# Mutations in a nanobody directed at an ArsR-family regulator

An exposed β-strand surface that mixes hydrophobic and charged side chains poses a double problem: a binder must cover the nonpolar groups without stranding the neighbouring charges away from water. Here that surface belonged to an ArsR-family DNA-binding transcriptional regulator from Bacillota, and the binder was a 121-residue nanobody. All structures and mutational effects were computed predictions, not measurements.

Target sequence: MDTIEIIHAITEPTRFRLLQLLFEHHYCVRALSKKLEITESAVSQHMRILKKYQVVYGVKIGYQVHYRVDRHRLSSLLEGALHGILQYPSETEITRDCSCEFISECIRRDSKILEEQEYGK

Starting nanobody: QVQLQESGGGLVQPGGSLRLSCAASGRTGKILVASWFRQAPGKEREFVAVAFLDDDDAFYADSVQGRFTVSRDDAKNTVYLQMNSLKPEDTAVYYCAIFARVNDYEYKTYWGQGTQVTVSS

This is the structural model for those sequences.
């Protein structure tokens, strides 16, 4: 599963607003169209994208499809994305010098300015 | 494999009540939606009720609103349809359907075999 594609799909402004509405209440296509002031066809197109990543599902009731957020799926996707972004090796000690593998390609200046920052707390 | 067992149908007089049960056996995954449909002789299957099991929300066909109630027992993995103030036009075979998230990548819908409800004076 491509995390970046999923994040892009759910954070597009219109789709994110649709998710916010659906998270608090279930709505049919007509209601979503009215709340967002876009056509029913546009709502359906956005919902097709959200359904592709299984963050929403539709239930047909009579002649209308009512959409809902799969809260577990959305939570898992967002938690996984956040975990992947924030999971960096921690060091047992904080250094003021660059330890990057590309240090030989950079000109390092004196670290005294860094001492005035919050490294030492 | 998943099996749905409907029960509770039968013959009842107008104004009477019945409670239908839909018990799921086997590994369903996480059940998200439970629905009830009915089919009278010579008619197409029609929507009766839906329960969204993650937030206790429910939606009913206009013809049964106020008379039918969906409930559940999560410990028994069972969904119920309480039918009050029954009318002859409620006569039909009633089917339950379960929509479940079977893993992080797949949803499935399971159907019961139906239970007959007959309302006659």
């Amino acid at each position: 599963m491509d995390t970046i594609e999923i994040i892009h799909a759910i954070t597009e402004p219109t789709r994110f607003r649709l998710l916010q509405l659906l998270f608090e209440h279930h709505y049919c296509v007509r209601a979503l169209s009215k709340k967002l002031e876009i056509t029913e066809s546009a709502v359906s197109q956005h919902m097709r994208i959200l359904k592709k990543y299984q963050v929403v599902y539709g239930v047909k009731i009579g002649y209308q499809v009512h959409y809902r957020v799969d809260r577990h799926r959305l939570s898992s996707l967002l938690e996984g994305a956040l975990h992947g972004i924030l999971q960096y090796p921690s060091e047992t000690e904080i250094t003021r010098d660059c330890s990057c593998e590309f240090i030989s390609e950079c000109i390092r200046r004196d670290s005294k300015i860094l001492e005035e920052q919050e490294y030492g707390k | 494999q998943v099996q749905l067992q409907e029960s509770g149908g039968g013959l009842v007089q107008p104004g009477g009540s019945l409670r239908l049960s839909c018990a799921a056996s086997g590994r369903t995954g996480k059940i998200l939606v439970a629905s009830w449909f009915r089919q009278a002789p010579g008619k197409e299957r029609e929507f009766v009720a839906v329960a969204f099991l993650d937030d206790d929300d429910a939606f009913y066909a206009d013809s049964v609103q106020g008379r039918f109630t969906v409930s559940r027992d999560d410990a028994k993995n069972t969904v119920y349809l309480q039918m009050n103030s029954l009318k002859p036009e409620d006569t039909a075979v009633y089917y339950c359907a379960i929509f479940a998230r079977v893993n992080d990548y797949e949803y499935k819908t399971y159907w019961g075999q139906g239970t007959q409800v007959t309302v006659s004076s």

Numbering ran sequentially along each chain, with no antibody scheme. Residues belong to the binder unless marked as the target's.

In the starting model, hydrophobic side chains from the framework and the complementarity-determining regions (CDRs) covered target strand residues Tyr57, Val59 and Ile61. CDR2 aspartates paired with target Arg68, while CDR3 reached target loop residues Gln54 and Asp70. Each trial mutated the incumbent, the best design up to that point.

## Trial 1: p.Leu32Pro/p.Arg101Tyr/p.Glu106Tyr

Leu32 in CDR1 rested on target Tyr57. In CDR3, Arg101 engaged target Asp70 and His72, and Glu106 grazed target Gln54. In this model, the mutations appeared to leave the binder worse at binding. No reliable pose emerged; removing the Arg101 salt bridge was one possible cause.

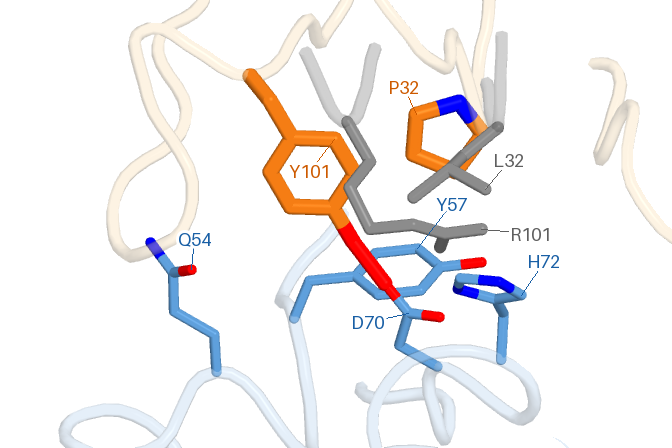
Mutations p.Leu32Pro/p.Arg101Tyr, with old side chains gray, new ones orange, and target Gln54, Tyr57, Asp70 and His72 blue. Each close-up shows one of several predicted models, with close polar atoms joined by dashes; the text goes by what most predictions agree on, which may be fewer bonds.

## Trial 2: p.Leu32Trp/p.Tyr107Phe

Leu32 touched target Tyr57, and Tyr107 in CDR3 hydrogen-bonded to target Asp70 and the target Gln54 backbone. The variant was predicted to lose affinity. Its placement was uncertain, but tryptophan's bulk or the missing hydroxyl may have contributed.

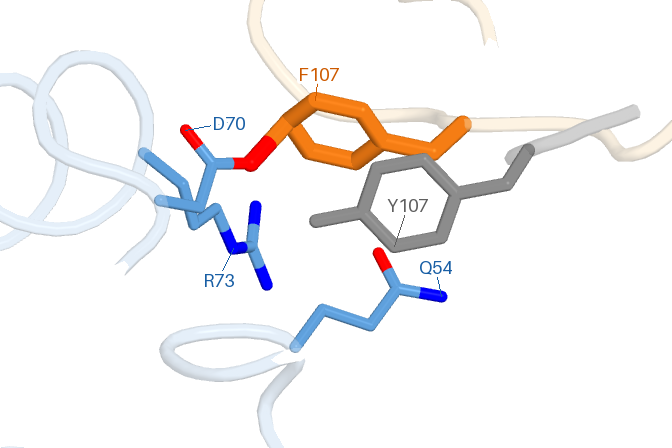
Mutation p.Tyr107Phe beside target Gln54, Asp70 and Arg73.

## Trial 3: p.Asp57Tyr/p.Tyr105Gln

Asp57 in CDR2 skirted target His26 and Arg68, while the Tyr105 backbone in CDR3 hydrogen-bonded to target Gln54. The modeled complex suggested essentially unchanged binding, and the incumbent stayed. The binder's new Tyr57 met target His26, and Gln105 kept the backbone bond, which presumably needed no particular side chain.

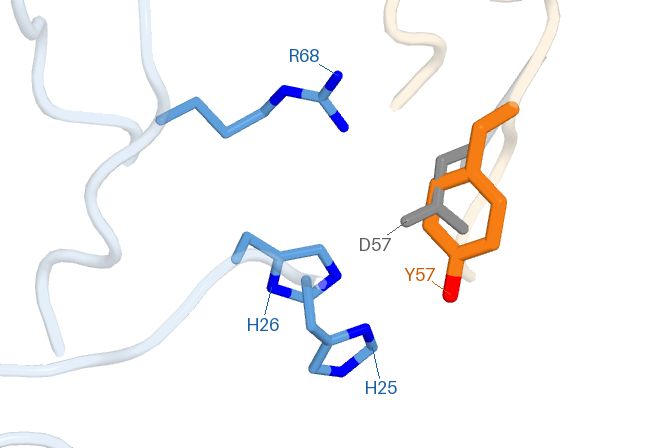
Mutation p.Asp57Tyr near target His25, His26 and Arg68.

## Trial 4: p.Asp54Asn/p.Asp55Ser/p.Phe59Leu

In CDR2, Asp54 and Asp55 formed salt bridges with target Arg68, and Phe59 covered target Ile61. The variant looked, in prediction, like a worse binder than the incumbent. It could not be placed confidently; lost charge pairing and reduced packing were both plausible causes.

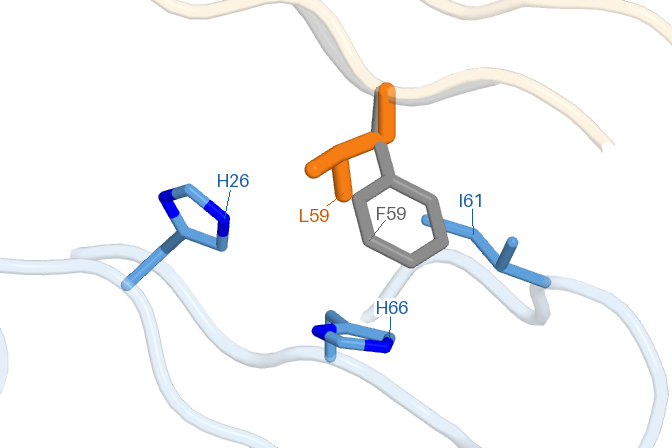
Mutation p.Phe59Leu, overlaid on the earlier pose, with target His26, Ile61 and His66.

## Trial 5: p.Phe52Met/p.Phe99Tyr/p.Tyr105Phe

Phe52 in CDR2 lay against target Val59 and Arg68, Phe99 in CDR3 met target Tyr57, and the Tyr105 backbone bonded to target Gln54. In this model, the mutations appeared to weaken binding. With no dependable pose, contacts could not explain the loss.

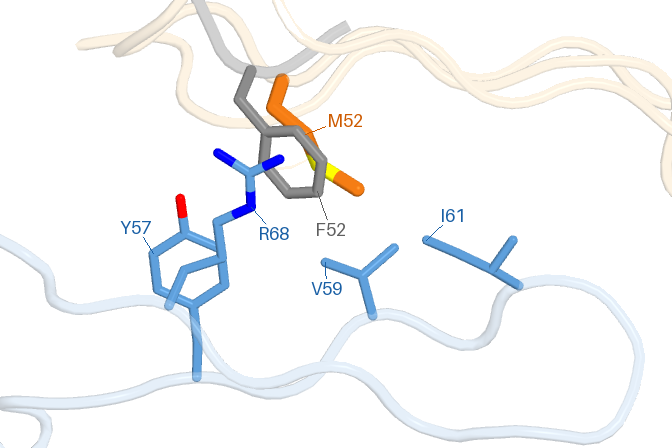
Mutation p.Phe52Met among target Tyr57, Val59, Ile61 and Arg68.

## Trial 6: p.Arg101Lys/p.Tyr105Trp/p.Tyr107Arg

Arg101 and Tyr107 shared target Asp70, while Tyr105 and Tyr107 bonded to target Gln54. Affinity was predicted to fall. The geometry was unresolved, although so much change plausibly disturbed the polar network of CDR3.

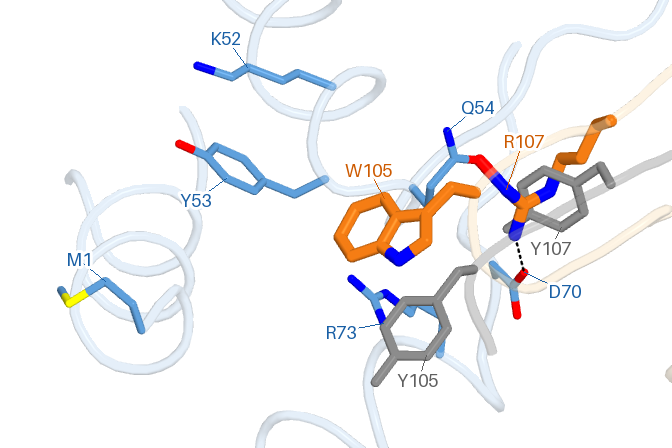
Mutations p.Tyr105Trp/p.Tyr107Arg near target Gln54, Asp70 and Arg73.

## Trial 7: p.Asp55Gly/p.Tyr107Ile

Asp55 paired with target Arg68, and Tyr107 linked target Gln54 and Asp70. Modeling suggested looser binding than the incumbent's. No trustworthy pose resulted, perhaps because neither replacement offered a polar side chain.

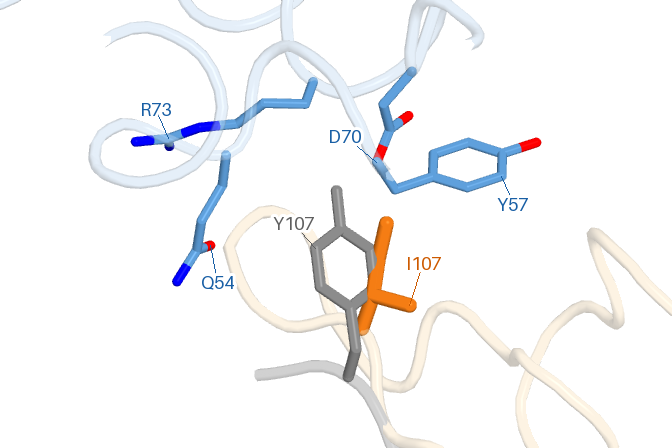
Mutation p.Tyr107Ile with target Gln54, Tyr57, Asp70 and Arg73.

## Trial 8: p.Phe52Leu/p.Thr109Glu

Phe52 contacted target Val59 and Arg68, whereas Thr109 in CDR3 had no persistent partner. The variant looked like a better binder in the model and became the incumbent. Leu52 kept those contacts and added target His26; Glu109 remained unengaged. The Glu106 backbone gained a bond to target Gln54, while Asp54 lost its salt bridge. The interface may have resettled, but neither mutation could be credited alone.

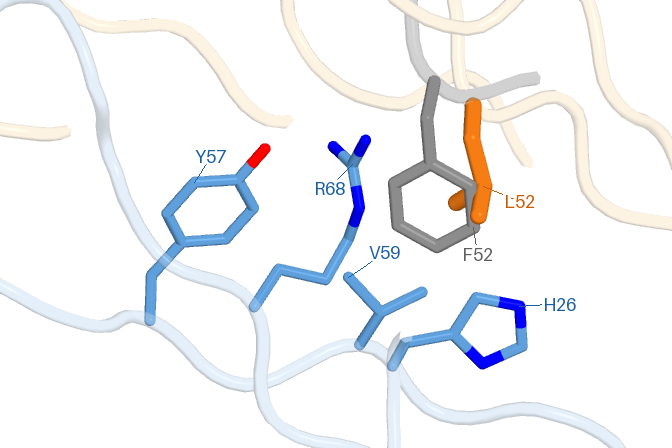
Mutation p.Phe52Leu against target His26, Val59 and Arg68.

## Trial 9: p.Leu32Arg

Leu32 leaned on target Tyr57. The variant was predicted to lose much affinity. No reliable pose remained, suggesting that a long, charged side chain suited this aromatic contact poorly.

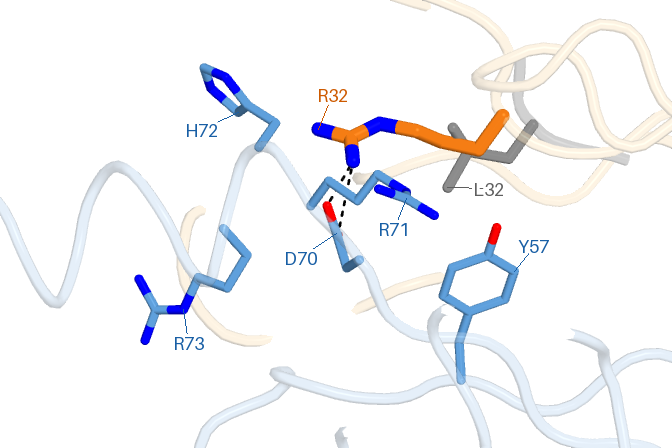
Mutation p.Leu32Arg near target Tyr57, Asp70 and His72.

## Trial 10: p.Leu52Asp/p.Asp104Gln

Leu52 touched target His26, Val59 and Arg68, and Asp104 in CDR3 hydrogen-bonded to target His72 and, through its backbone, target Arg73. Modeling suggested far looser binding. The pose was uncertain, but burying a carboxylate against valine would probably be costly.

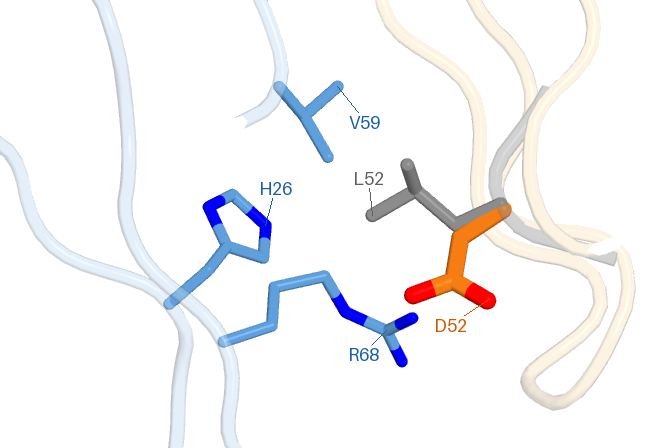
Mutation p.Leu52Asp, overlaid on the earlier pose, with target His26, Val59 and Arg68.

## Trial 11: p.Val33Tyr

Val33 in CDR1 contacted target Val59. The modeled variant looked like a better binder and replaced the incumbent. Tyr33 spanned target Tyr57 and Val59 and hydrogen-bonded to the target Gly58 backbone, although Tyr105 lost packing against target Arg73. Tyrosine probably suited this strand because it could cover nonpolar side chains while satisfying an exposed backbone group.

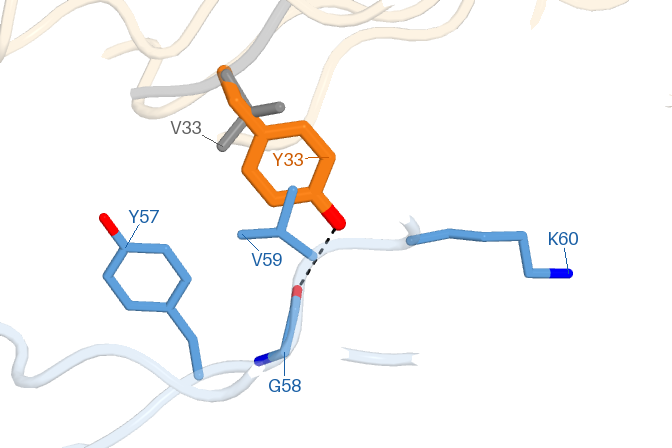
Mutation p.Val33Tyr along target Tyr57, Gly58, Val59 and Lys60.

## Trial 12: p.Leu32Arg/p.Leu52Phe

Leu32 met target Tyr57, and Leu52 met target Val59 and Arg68. In this model, the mutations appeared to leave the binder far worse at binding. The complex was poorly defined; Arg32 was the likelier cause, given trial 9.

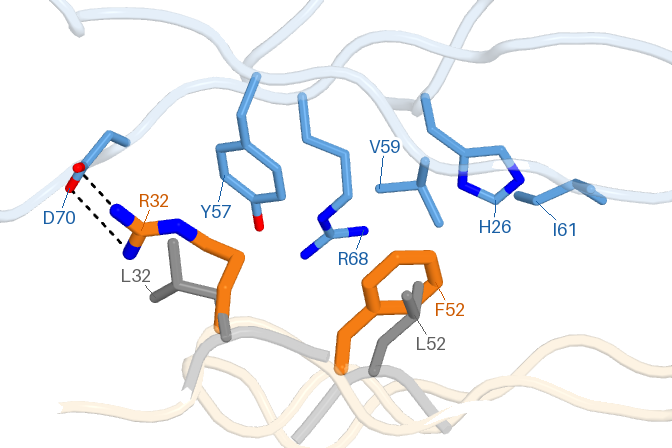
Mutations p.Leu32Arg/p.Leu52Phe with target Tyr57, Val59, Arg68 and Asp70.

## Trial 13: p.Tyr107Phe

Tyr107 lay against target Gln54 and Tyr57, hydrogen-bonding to the former's backbone and to target Asp70. The variant was predicted to lose affinity. Phe107 touched the same residues without those bonds, and new contacts from Arg101 and Asp104 did not compensate. This polar site apparently valued the hydroxyl.

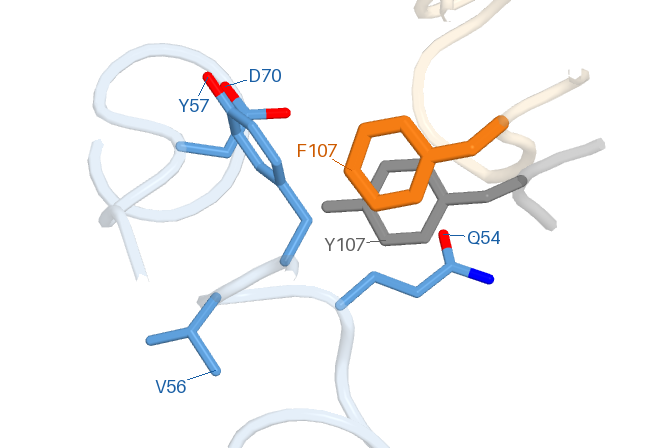
Mutation p.Tyr107Phe beside target Gln54, Tyr57 and Asp70.

## Trial 14: p.Leu32Arg

Leu32, with Tyr33 as its neighbour, still touched target Tyr57. The modeled complex suggested that the mutation loosened binding. Arg32 kept that contact and formed a salt bridge with target Asp70, but Arg101 lost its own, and packing by Leu52 and Arg101 diminished. The arginines may have competed for one carboxylate.

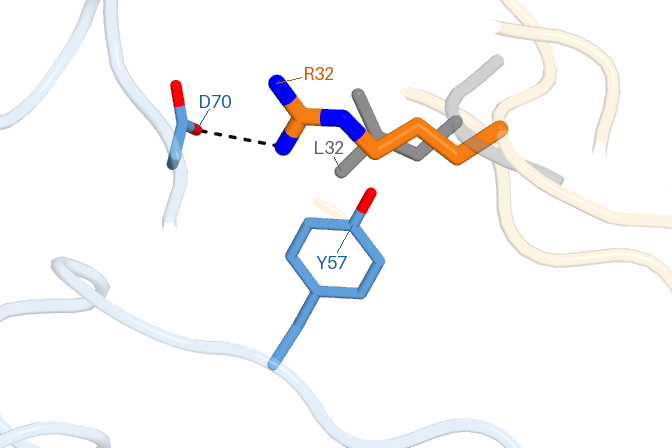
Mutation p.Leu32Arg beside target Tyr57 and Asp70.

## Trial 15: p.Leu52Phe/p.Asp57Ser/p.Tyr107Ser

Leu52 contacted target Val59 and Arg68, Asp57 had no lasting partner, and Tyr107 engaged target Gln54, Tyr57 and Asp70. The variant looked, in prediction, like a better binder and became the incumbent.

Phe52 spread across target Tyr57, Val59, Ile61 and Arg68, Ser57 brushed target Arg68, and Ser107 hydrogen-bonded to target Gln54. Asp54 regained its salt bridge, Val50 replaced Phe59 against target Ile61, Arg101 packing shifted from target His72 to target Gln54, and Tyr105 lost its backbone bond. A smaller hydroxyl-bearing residue at 107 may have permitted closer seating, though no mutation was isolated.

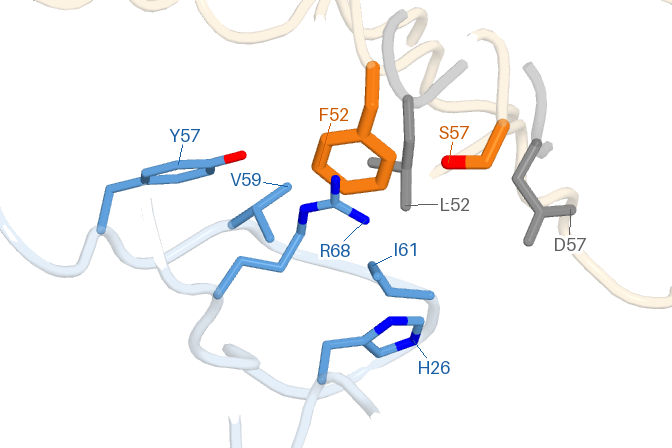
Mutations p.Leu52Phe/p.Asp57Ser with target Tyr57, Val59, Ile61 and Arg68.

## Trial 16: p.Leu32Phe/p.Phe52Tyr/p.Arg101Lys

Leu32 touched target Tyr57, Phe52 covered the strand patch, and Arg101 paired with target Asp70 close to target Arg73. In this model, the mutations appeared to weaken binding greatly. No credible pose explained why, although together they evidently disrupted the fit despite their conservative chemistry.

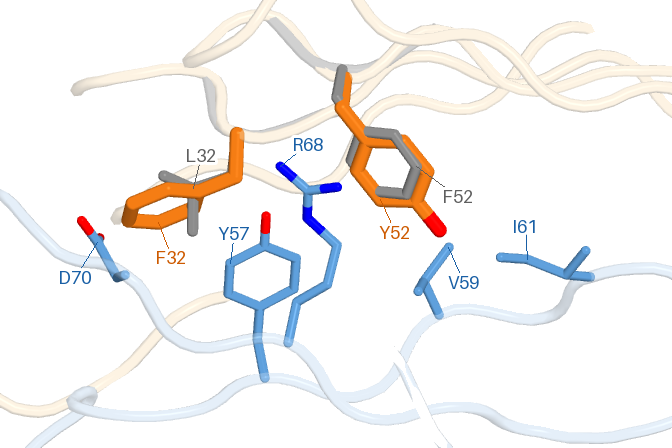
Mutations p.Leu32Phe/p.Phe52Tyr, overlaid on the earlier pose, with target Tyr57, Val59 and Ile61.

## Trial 17: p.Leu32Arg

Leu32 again rested on target Tyr57. Affinity was predicted to fall sharply. Arg32 added hydrogen bonds to target Gln54 and a salt bridge with target Asp70, but Phe52 withdrew from target Tyr57 and Ile61. The polar gains seemingly came at the expense of more valuable packing.

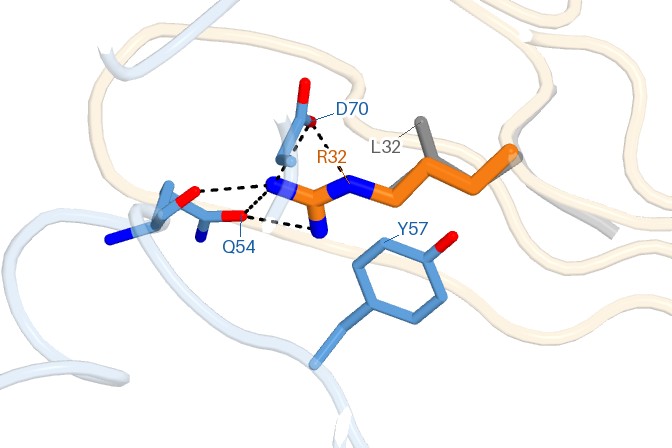
Mutation p.Leu32Arg among target Gln54, Tyr57 and Asp70.

## Trial 18: p.Asp104Ala

Asp104 held target Arg73 through a salt bridge and a backbone hydrogen bond. The modeled variant looked like a worse binder than the incumbent. The Ala104 backbone bonded to target Gln54 and Arg73, so the missing charge was the likely cost.

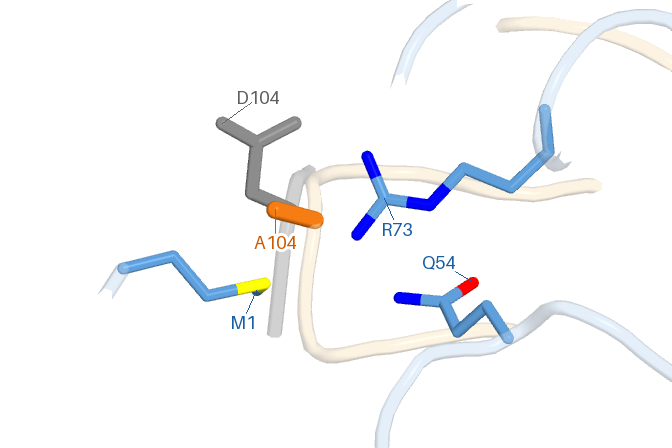
Mutation p.Asp104Ala near target Met1, Gln54 and Arg73.

## The final design: p.Val33Tyr/p.Asp57Ser/p.Tyr107Ser/p.Thr109Glu

The trial 15 variant was the best overall, with position 52 back at phenylalanine. It was predicted to bind far better than the starting design, with moderate confidence in its interface.

Final sequence: QVQLQESGGGLVQPGGSLRLSCAASGRTGKILYASWFRQAPGKEREFVAVAFLDDDSAFYADSVQGRFTVSRDDAKNTVYLQMNSLKPEDTAVYYCAIFARVNDYESKEYWGQGTQVTVSS

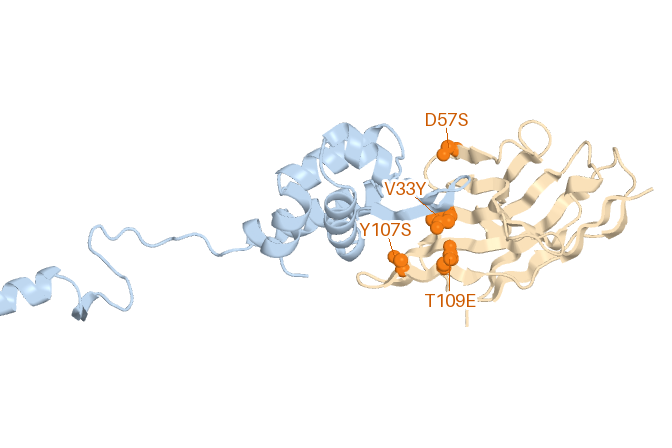
The final complex, with the target pale blue, the binder pale orange and side chains differing from the start as orange spheres.

## What this target wanted from a binder

The predictions favored nonpolar coverage of target Tyr57, Val59 and Ile61 by Leu32, Tyr33, Phe47, Val50, Phe52 and Phe99. Tyr33, which also bonded to the strand backbone, was the only gain isolated to one mutation. Position 52 accepted leucine or phenylalanine, depending on context.

Around that patch, they favored complementary charges: Asp54 and Asp55 for target Arg68, Arg101 for target Asp70, and Asp104 for target Arg73, although only the last was tested alone. Position 107 appeared to suit a hydroxyl-bearing side chain near target Gln54.

They disfavored arginine at 32 in every background tried, even when it made new bonds, as well as phenylalanine at 107 and alanine at 104. Combinations that charged position 52, neutralized Asp55 or replaced Arg101 also fared poorly in the models.